The target is a lysozyme inhibitor LprI-like N-terminal domain-containing protein from Pseudomonadota.

Target sequence: MAMKLIFGLMFFTCSLCYAESSLLDVCSPEVVDSQGVYECSKKKSKEADLELNNAYRELNDKVSVDYKADPLLGDELKSHIKKSQRAWIVLRDENCAIESFVTPSGTQAFETSMNYCIARESILRVRYLRGLKF

Starting minibinder sequence: MSLEEKLKRAMKIVDDIQALLVAMAFSLEQASEEGSSPEPEIAEEIIYHMLRILTKVYRELRRLLEREEEREEEED

A model of the two together, with the target as the first chain:
């Protein structure tokens, strides 16, 4: 009885871990070939970019709420957030180009590498944005 | 099959192999971060060596293809 309950709790917590980590997972395409890996990497990149846009919007909305009584100060904070995000996107793209440099530009391998890197880095940025306190 | 077509096929084979190696490298990177064993990190390093070799092959094939395309254009 007690061992089954403990095992059930481990399954429950593992299920929550899988849900949270699914955006960071390496692609698992149904067909493991170069095209399948590429398509999966592209999907992961698009999902991560959508989540990044959501996190950025959520952060700006939170500033609007928290600084309602002092909107000029809120605007100043939003200006920092905007500049930070624009600078970070440039940094991400260049860092991913560094990481992908081992493959020739204009190839599927290069795009696959860029997609994986962008997805990974974008999800880490989402965690940062959602963790900000002010 | 023309020389141009043979070169394009060889380049595609190299690209396909590299895409799979990239996917393996990212799997091993995640495993290295979660585990304490050195084996995934060593395997990842080997994959990057293989990628560098294959990129060298791809660039040689691309150079040959560009020369072949130039020769055919001049003949037309």
């Amino acid at each position: 009885m007690a061992m089954k309950l403990i095992f059930g709790l481990m399954f429950f917590t593992c299920s929550l871990c899988y849900a949270e980590s699914s955006l960071l997972d390496v692609c698992s395409p149904e067909v493991v070939d170069s095209q399948g890996v590429y398509e999966c990497s592209k999907k992961k990149s698009k999902e991560a970019d959508l989540e990044l846009n959501n996190a950025y919007r959520e952060l700006n909305d939170k500033v609007s709420v928290d600084y309602k009584a002092d909107p000029l100060l809120g605007d100043e904070l939003k200006s920092h957030i905007k500049k930070s995000q624009r600078a970070w996107i440039v940094l991400r793209d260049e860092n991913c180009a560094i990481e992908s440099f081992v493959t020739p530009s204009g190839t599927q391998a290069f795009e696959t590498s860029m997609n994986y890197c962008i997805a990974r880095e974008s999800i880490l940025r989402v965690r940062y944005l959602r963790g900000l306190k002010f | 099959m023309s020389l141009e077509e043979k070169l394009k096929r060889a380049m595609k084979i190299v690209d396909d192999i590299q895409a799979l190696l990239v996917a393996m490298a990212f799997s091993l990177e995640q495993a290295s971060e979660e585990g304490s064993s050195p084996e995934p990190e060593i395997a990842e390093e080997i994959i990057y060596h293989m990628l560098r070799i294959l990129t060298k092959v791809y660039r040689e094939l691309r150079r040959l293809l560009e020369r072949e395309e130039e020769r055919e254009e001049e003949e037309d």

Every structure here is modelled, and each effect on binding comes from a computed assessment of the interface rather than from an experiment.

What does Lys12Pro, in the binder's first helix, do to the starting design? Predicted binding is reduced, so the start remains the incumbent. Lys12 only grazes the target's Gln108, yet with proline the candidate has no reliable bound position. Proline lacks the backbone NH needed for helical hydrogen bonding, so the likely cause is a distorted helix rather than a lost side-chain contact.

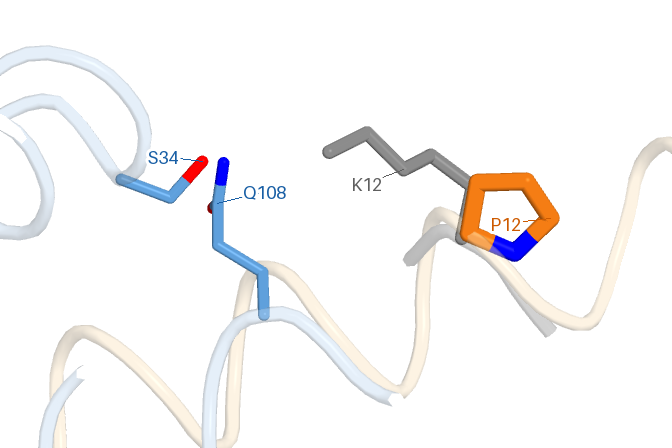
Lys12Pro near the target's Ser34 and Gln108, with the old side chain in gray, the new one in orange and target residues in blue. Here and below, any dashes link polar atoms that lie close in one sampled model; the description keeps to bonds found in a majority of the models.

How does Ala23His, further along that helix, fare? It improves predicted binding, and this candidate becomes the incumbent. Ala23 rests against the target's Val37 and Tyr116. Histidine keeps the Val37 contact and hydrogen-bonds to Tyr116, while the binder's Gln30 gains a hydrogen bond to the backbone of target Leu24. The compact, polar ring seems to suit a site offering both a nonpolar surface and a hydroxyl group.

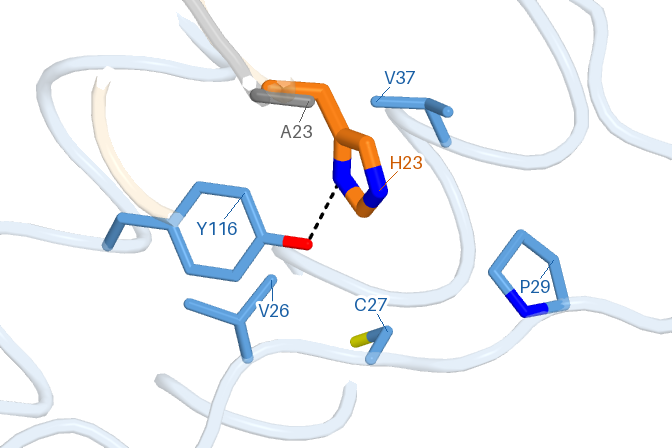
Ala23His with the target's Val26, Cys27, Pro29, Val37 and Tyr116.

What follows when His23Tyr is combined with Leu51Trp and Thr55Phe in the second helix? Predicted binding is greatly reduced, and the incumbent stays. In the incumbent, His23 bonds to the target's Tyr116, Leu51 lies against target Val102, and Thr55 bonds to the Val102 backbone while touching target Pro104. With the larger aromatic residues, no convincing complex emerges. Crowding is plausible, and phenylalanine lacks threonine's hydroxyl, but no single edit can be blamed.

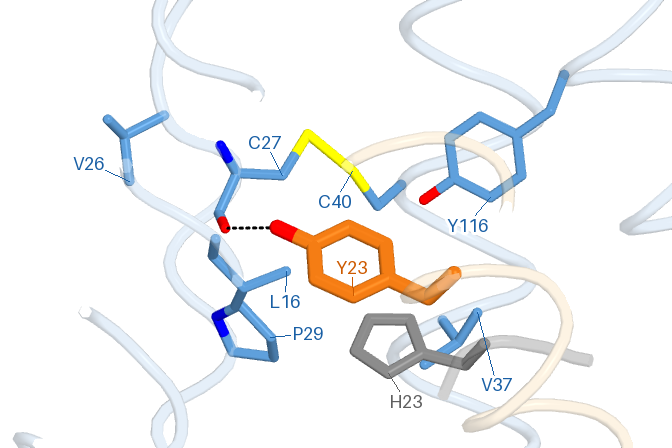
His23Tyr among target residues including Val26, Cys27, Val37 and Tyr116.

What is the effect of Asp16Asn, in the first helix? Predicted binding is essentially unchanged, and the edit is not kept. Asparagine packs against the target's Ser34 and hydrogen-bonds to it, just as aspartate does. A serine hydroxyl can pair with either an amide or a carboxylate, so the negative charge appears unnecessary.

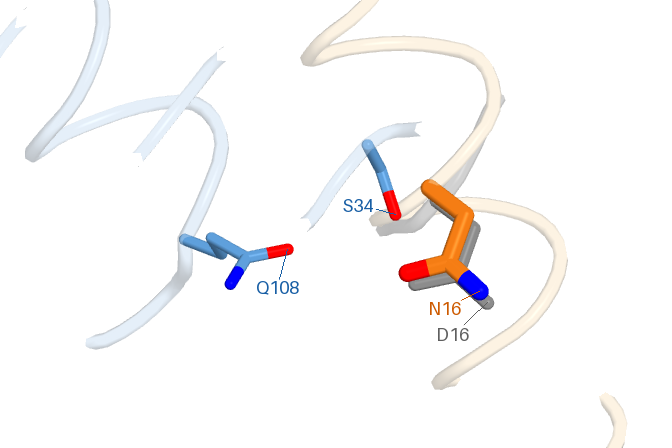
Asp16Asn beside the target's Ser34 and Gln108.

How does Gln30Arg, late in the first helix, compare with the incumbent? The two are about level in predicted binding, so glutamine stays. Gln30 hydrogen-bonds to the backbone of the target's Leu24 and Val26. Arginine instead lies along Leu24 and forms a salt bridge with target Asp25, apparently trading one polar attachment for another of similar worth.

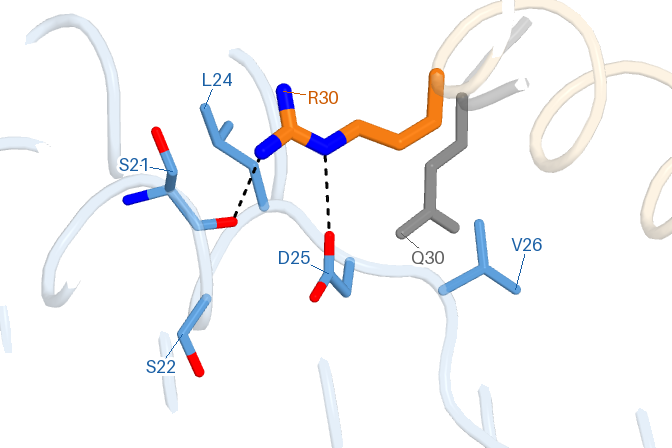
Gln30Arg with the target's Leu24, Asp25 and Val26.

What happens with Gln18Glu and Glu33Gln in the first helix, plus Leu51Val in the second? The candidate has reduced predicted binding and is set aside. Glu18, like the glutamine before it, only skims the target's Thr103, Pro104 and Ala109. Gln33 loses the hydrogen bond to target Ser22, while Val51 still meets target Val102.

Elsewhere, the binder's Lys12 gains a bond to target Gln108, but its Ala19, Phe26 and Gln30 lose contacts with target Ser34, Cys117 and Leu24, respectively. A charge beside a largely nonpolar patch may be costly, as may the lost bonds, but these effects cannot be separated.

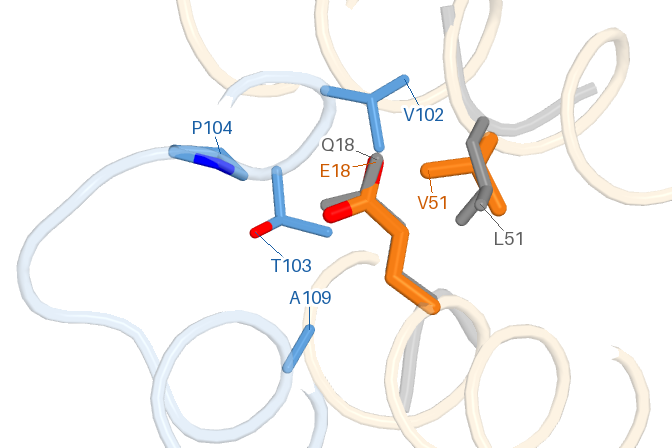
Gln18Glu and Leu51Val with the target's Val102, Thr103, Pro104 and Ala109.

Where do Lys12Tyr, Arg59Leu and Arg62Gln, spread over both helices, leave the design? Together they reduce predicted binding, and none is carried forward. The binder's Lys12 brushes the target's Ser34 and Gln108, its Arg59 brushes Phe101, and its Arg62 brushes Ser105. None of the replacements holds a lasting contact. Such faint interactions explain the result poorly, though the loss of positive charge might contribute.

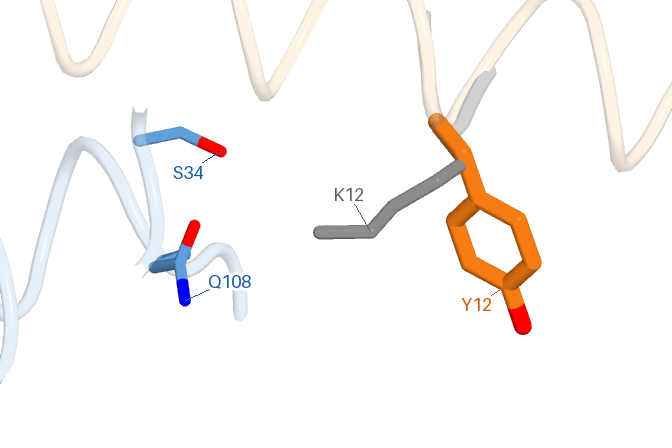
Lys12Tyr near the target's Ser34 and Gln108.

What comes of Glu29Asp, in the first helix? There is no appreciable change in predicted binding, and the incumbent stands. Glu29 touches the target's Leu24 and forms a salt bridge with target Arg120. The shorter aspartate hardly reaches Arg120, and the binder's Gln30 also loses its bond to the Leu24 backbone. The salt bridge therefore seems to contribute little.

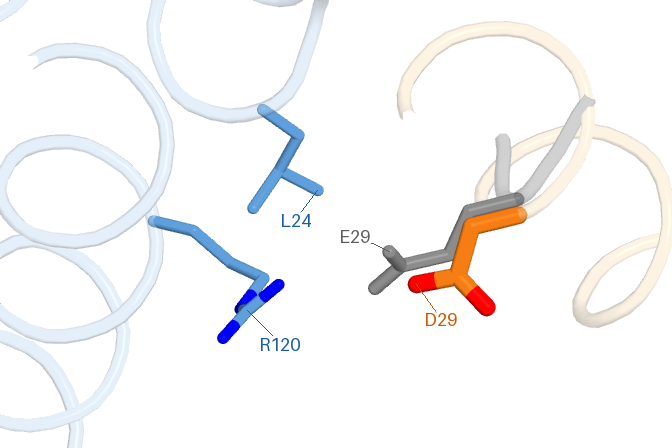
Glu29Asp with the target's Leu24 and Arg120.

What does the model make of His23Leu, in the first helix? Predicted binding is sharply reduced, so histidine is retained. His23 packs against the target's Val37 and hydrogen-bonds to target Tyr116, whereas the leucine candidate finds no dependable placement. Losing the bond is unlikely to be the whole reason, because alanine also lacks it and still docks. Leucine may add branched bulk that fits badly, with no polar interaction to compensate.

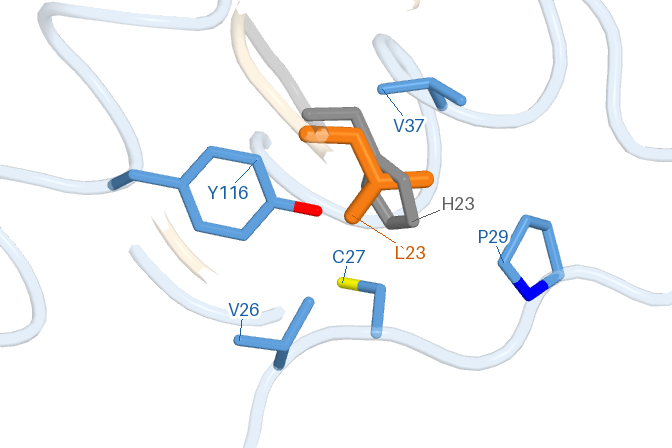
His23Leu with the target's Val26, Cys27, Pro29, Val37 and Tyr116.

How does a candidate with Gln30Glu, Tyr48Met and Leu51Val perform? Its predicted binding is about the same, and it does not replace the incumbent. Glu30 exchanges glutamine's backbone bonds for a salt bridge with the target's Lys44. In the second helix, Met48 and Val51 both keep contact with target Val102, suggesting that this spot accepts several hydrophobic shapes. The binder's Leu20 picks up target Val37, while its Ala19 and Phe26 lose target Ser34 and Cys117.

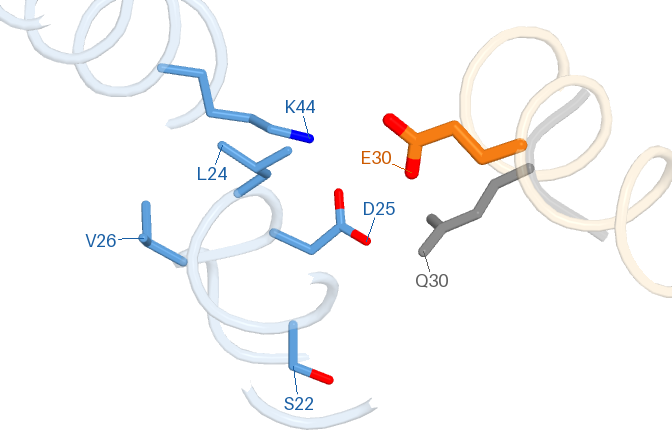
Gln30Glu with target residues including Leu24, Asp25, Val26 and Lys44.

What results from Gln18Asn, Gln30Met and Leu51Ile together? Binding is predicted to be reduced, and the edits are dropped. Asn18 settles against the target's Ala109, and Ile51 preserves the contact with target Val102. Met30, however, loses the bonds to the target's Leu24 and Val26 backbone and gains nothing steady. The binder's Ala19 and Phe26 again lose target Ser34 and Cys117, but they also do so in the previous candidate without a net cost. Removing the polar group at binder position 30 is thus a reasonable suspect, though it is not tested alone.

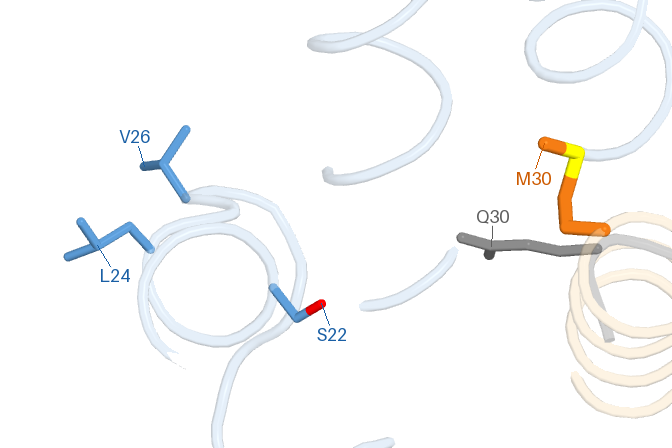
Gln30Met with the target's Ser22, Leu24 and Val26.

What about Gln18Met in the first helix, with Ile53Glu and Arg59Tyr in the second? Predicted binding is improved, and all three edits pass into a new incumbent. Where Gln18 only skims the target, methionine packs against its Pro104 and Ala109. Tyr59 also packs against Pro104, replacing arginine's faint touch on target Phe101. Binder position 53 has no steady contact before or after, and the binder's Ala19 loses target Ser34. A flexible nonpolar chain and an aromatic ring both suit proline's hydrocarbon surface, which probably explains the gain, although their shares are unknown.

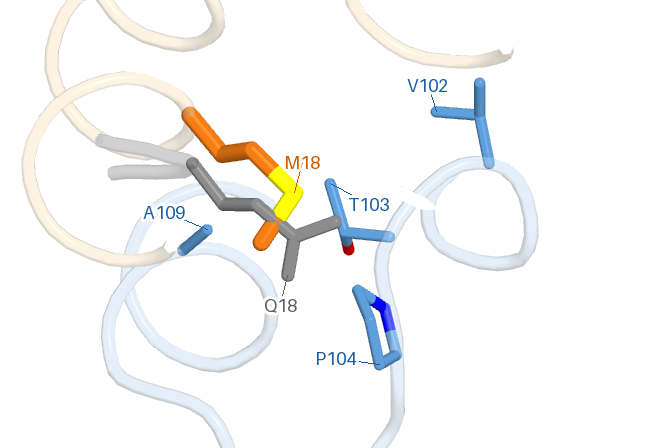
Gln18Met with the target's Val102, Thr103, Pro104 and Ala109.

What does the charge reversal Glu29Arg do? It leaves predicted binding effectively unchanged, and glutamate remains. Glu29 forms a salt bridge with the target's Arg120 but sits near the like-charged target Glu99. Arginine swaps these relationships, pairing with Glu99 while lying close to Arg120. Either charge meets both attraction and repulsion, which may be why neither has the advantage.

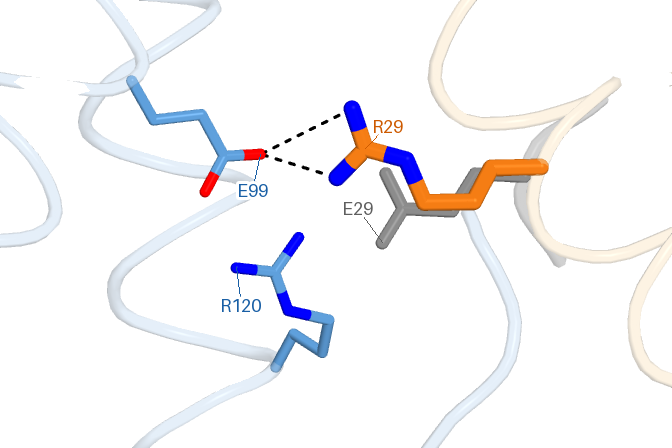
Glu29Arg with the target's Glu99 and Arg120.

How do the first-helix edits Lys12Arg, Asp16Gly and Met18Trp turn out? Predicted binding is heavily reduced, leaving the incumbent in place. There, Lys12 lightly touches the target's Ser34 and Gln108, Asp16 bonds to Ser34, and Met18 packs against target Pro104 and Ala109. The candidate cannot be placed on the target with confidence. Glycine removes a hydrogen-bonding side chain and may loosen the helix, while tryptophan may be too large for methionine's space, but the cause is not isolated.

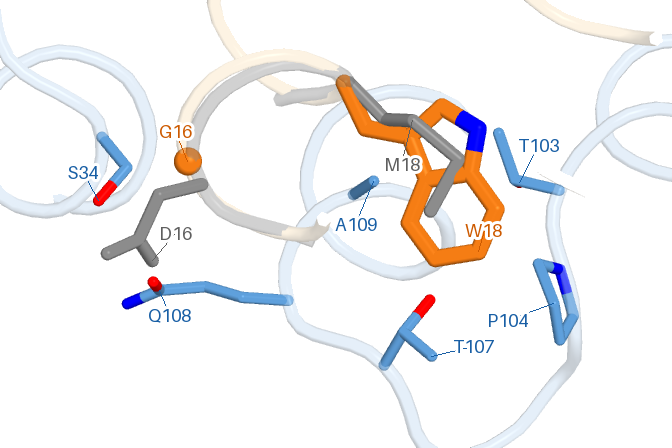
Met18Trp and Asp16Gly with target residues including Ser34, Pro104, Gln108 and Ala109.

What is the outcome of Ala31Tyr, late in the first helix? Predicted binding holds about steady, and the edit is not adopted. Neither alanine nor tyrosine makes a persistent contact with the target, so the added ring seems to have nothing to pack against.

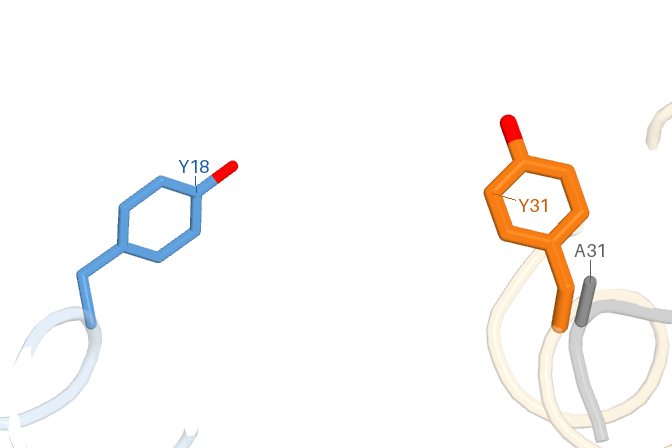
Ala31Tyr with the target's Tyr18.

What do Ala19Val and Ser27Gly in the first helix do alongside Thr55Ser in the second? They improve predicted binding, making this candidate the incumbent. Ala19 packs only against the target's Ala109, whereas valine also reaches target Ser34, Val37 and Gln108. Gly27, like serine, just grazes target Val26. Ser55 keeps a hydroxyl, along with threonine's bond to the target's Val102 backbone and its contact with Pro104.

The binder's His23 gains packing against target Val26 and loses packing against Tyr116, and its Arg62 gains a bond to the backbone of target Ser105. Valine filling spare room is the most evident explanation, but the accompanying edits may also contribute.

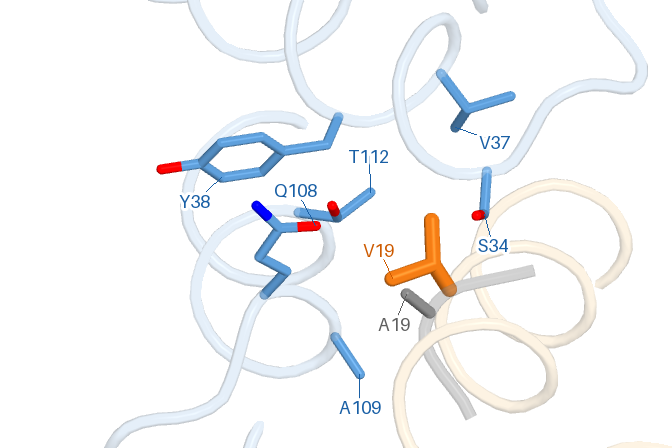
Ala19Val among the target's Ser34, Val37, Tyr38, Gln108, Ala109 and Thr112.

How do Phe26Ala in the first helix, Ser37Thr in the connecting loop and Pro40Ile in the second helix affect the design? Predicted binding is roughly unchanged, and the incumbent is kept. Phe26 lies across the target's Ser113, Tyr116 and Cys117, while alanine touches only Tyr116. The binder's Arg52 also loses target Val102. Binder positions 37 and 40 make no steady contact in either form. The contacts do not explain why losing the ring costs so little; it may be dispensable, or the other edits may compensate.

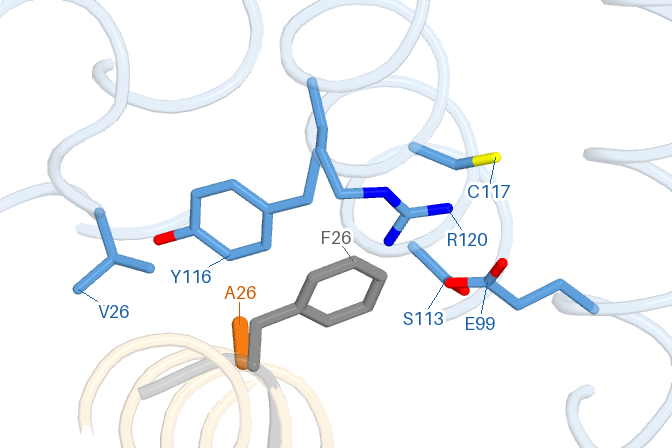
Phe26Ala with target residues including Ser113, Tyr116 and Cys117.

The best design overall carries Gln18Met, Ala19Val, Ala23His, Ser27Gly, Ile53Glu, Thr55Ser and Arg59Tyr. Its predicted binding is greatly improved over the start, and its interface is modelled with confidence.

Final sequence: MSLEEKLKRAMKIVDDIMVLLVHMAFGLEQASEEGSSPEPEIAEEIIYHMLRELSKVYYELRRLLEREEEREEEED

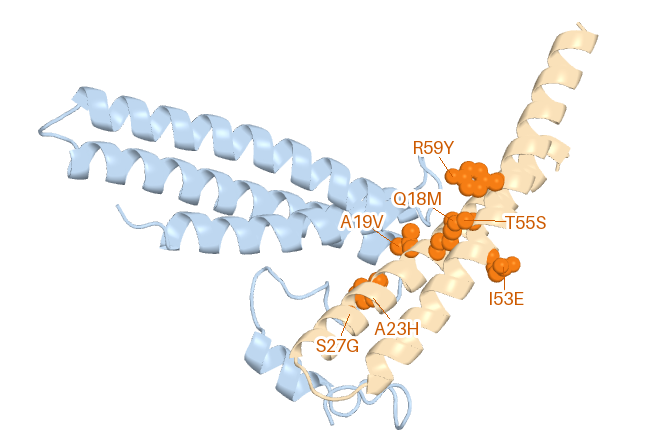
The final complex, with the target in pale blue, the binder in pale orange and side chains that differ from the start as orange spheres.

What, then, does this target want from a binder? On the first helix, the predictions favor histidine at position 23, against the target's Val37 and bonded to its Tyr116, the only gain traced to a single edit. They also favor designs with a compact hydrophobic residue such as Val19 between target Val37 and Ala109, and a flexible one such as Met18 against target Pro104 and Ala109. Binder Asp15, never varied, bonds to the target's Gln108 and Ala109 backbone, while aspartate or asparagine at position 16 serves target Ser34.

On the second helix, the favored designs cover the target's loop from Val102 to Ser105. Hydrophobic residues at binder positions 48 and 51 meet Val102, a small hydroxyl side chain at 55 bonds to its backbone, Tyr58 and Tyr59 lie against Pro104, and Arg62 bonds to the Ser105 backbone. Back on the first helix, position 29 accepts either charge, and position 30 appears to prefer a polar or charged residue.

The predictions argue against proline at binder position 12 and leucine at 23. Less firmly, since the evidence comes from combined edits, they discourage glycine at 16, glutamate at 18 and large aromatic replacements at 18, 23, 51 and 55.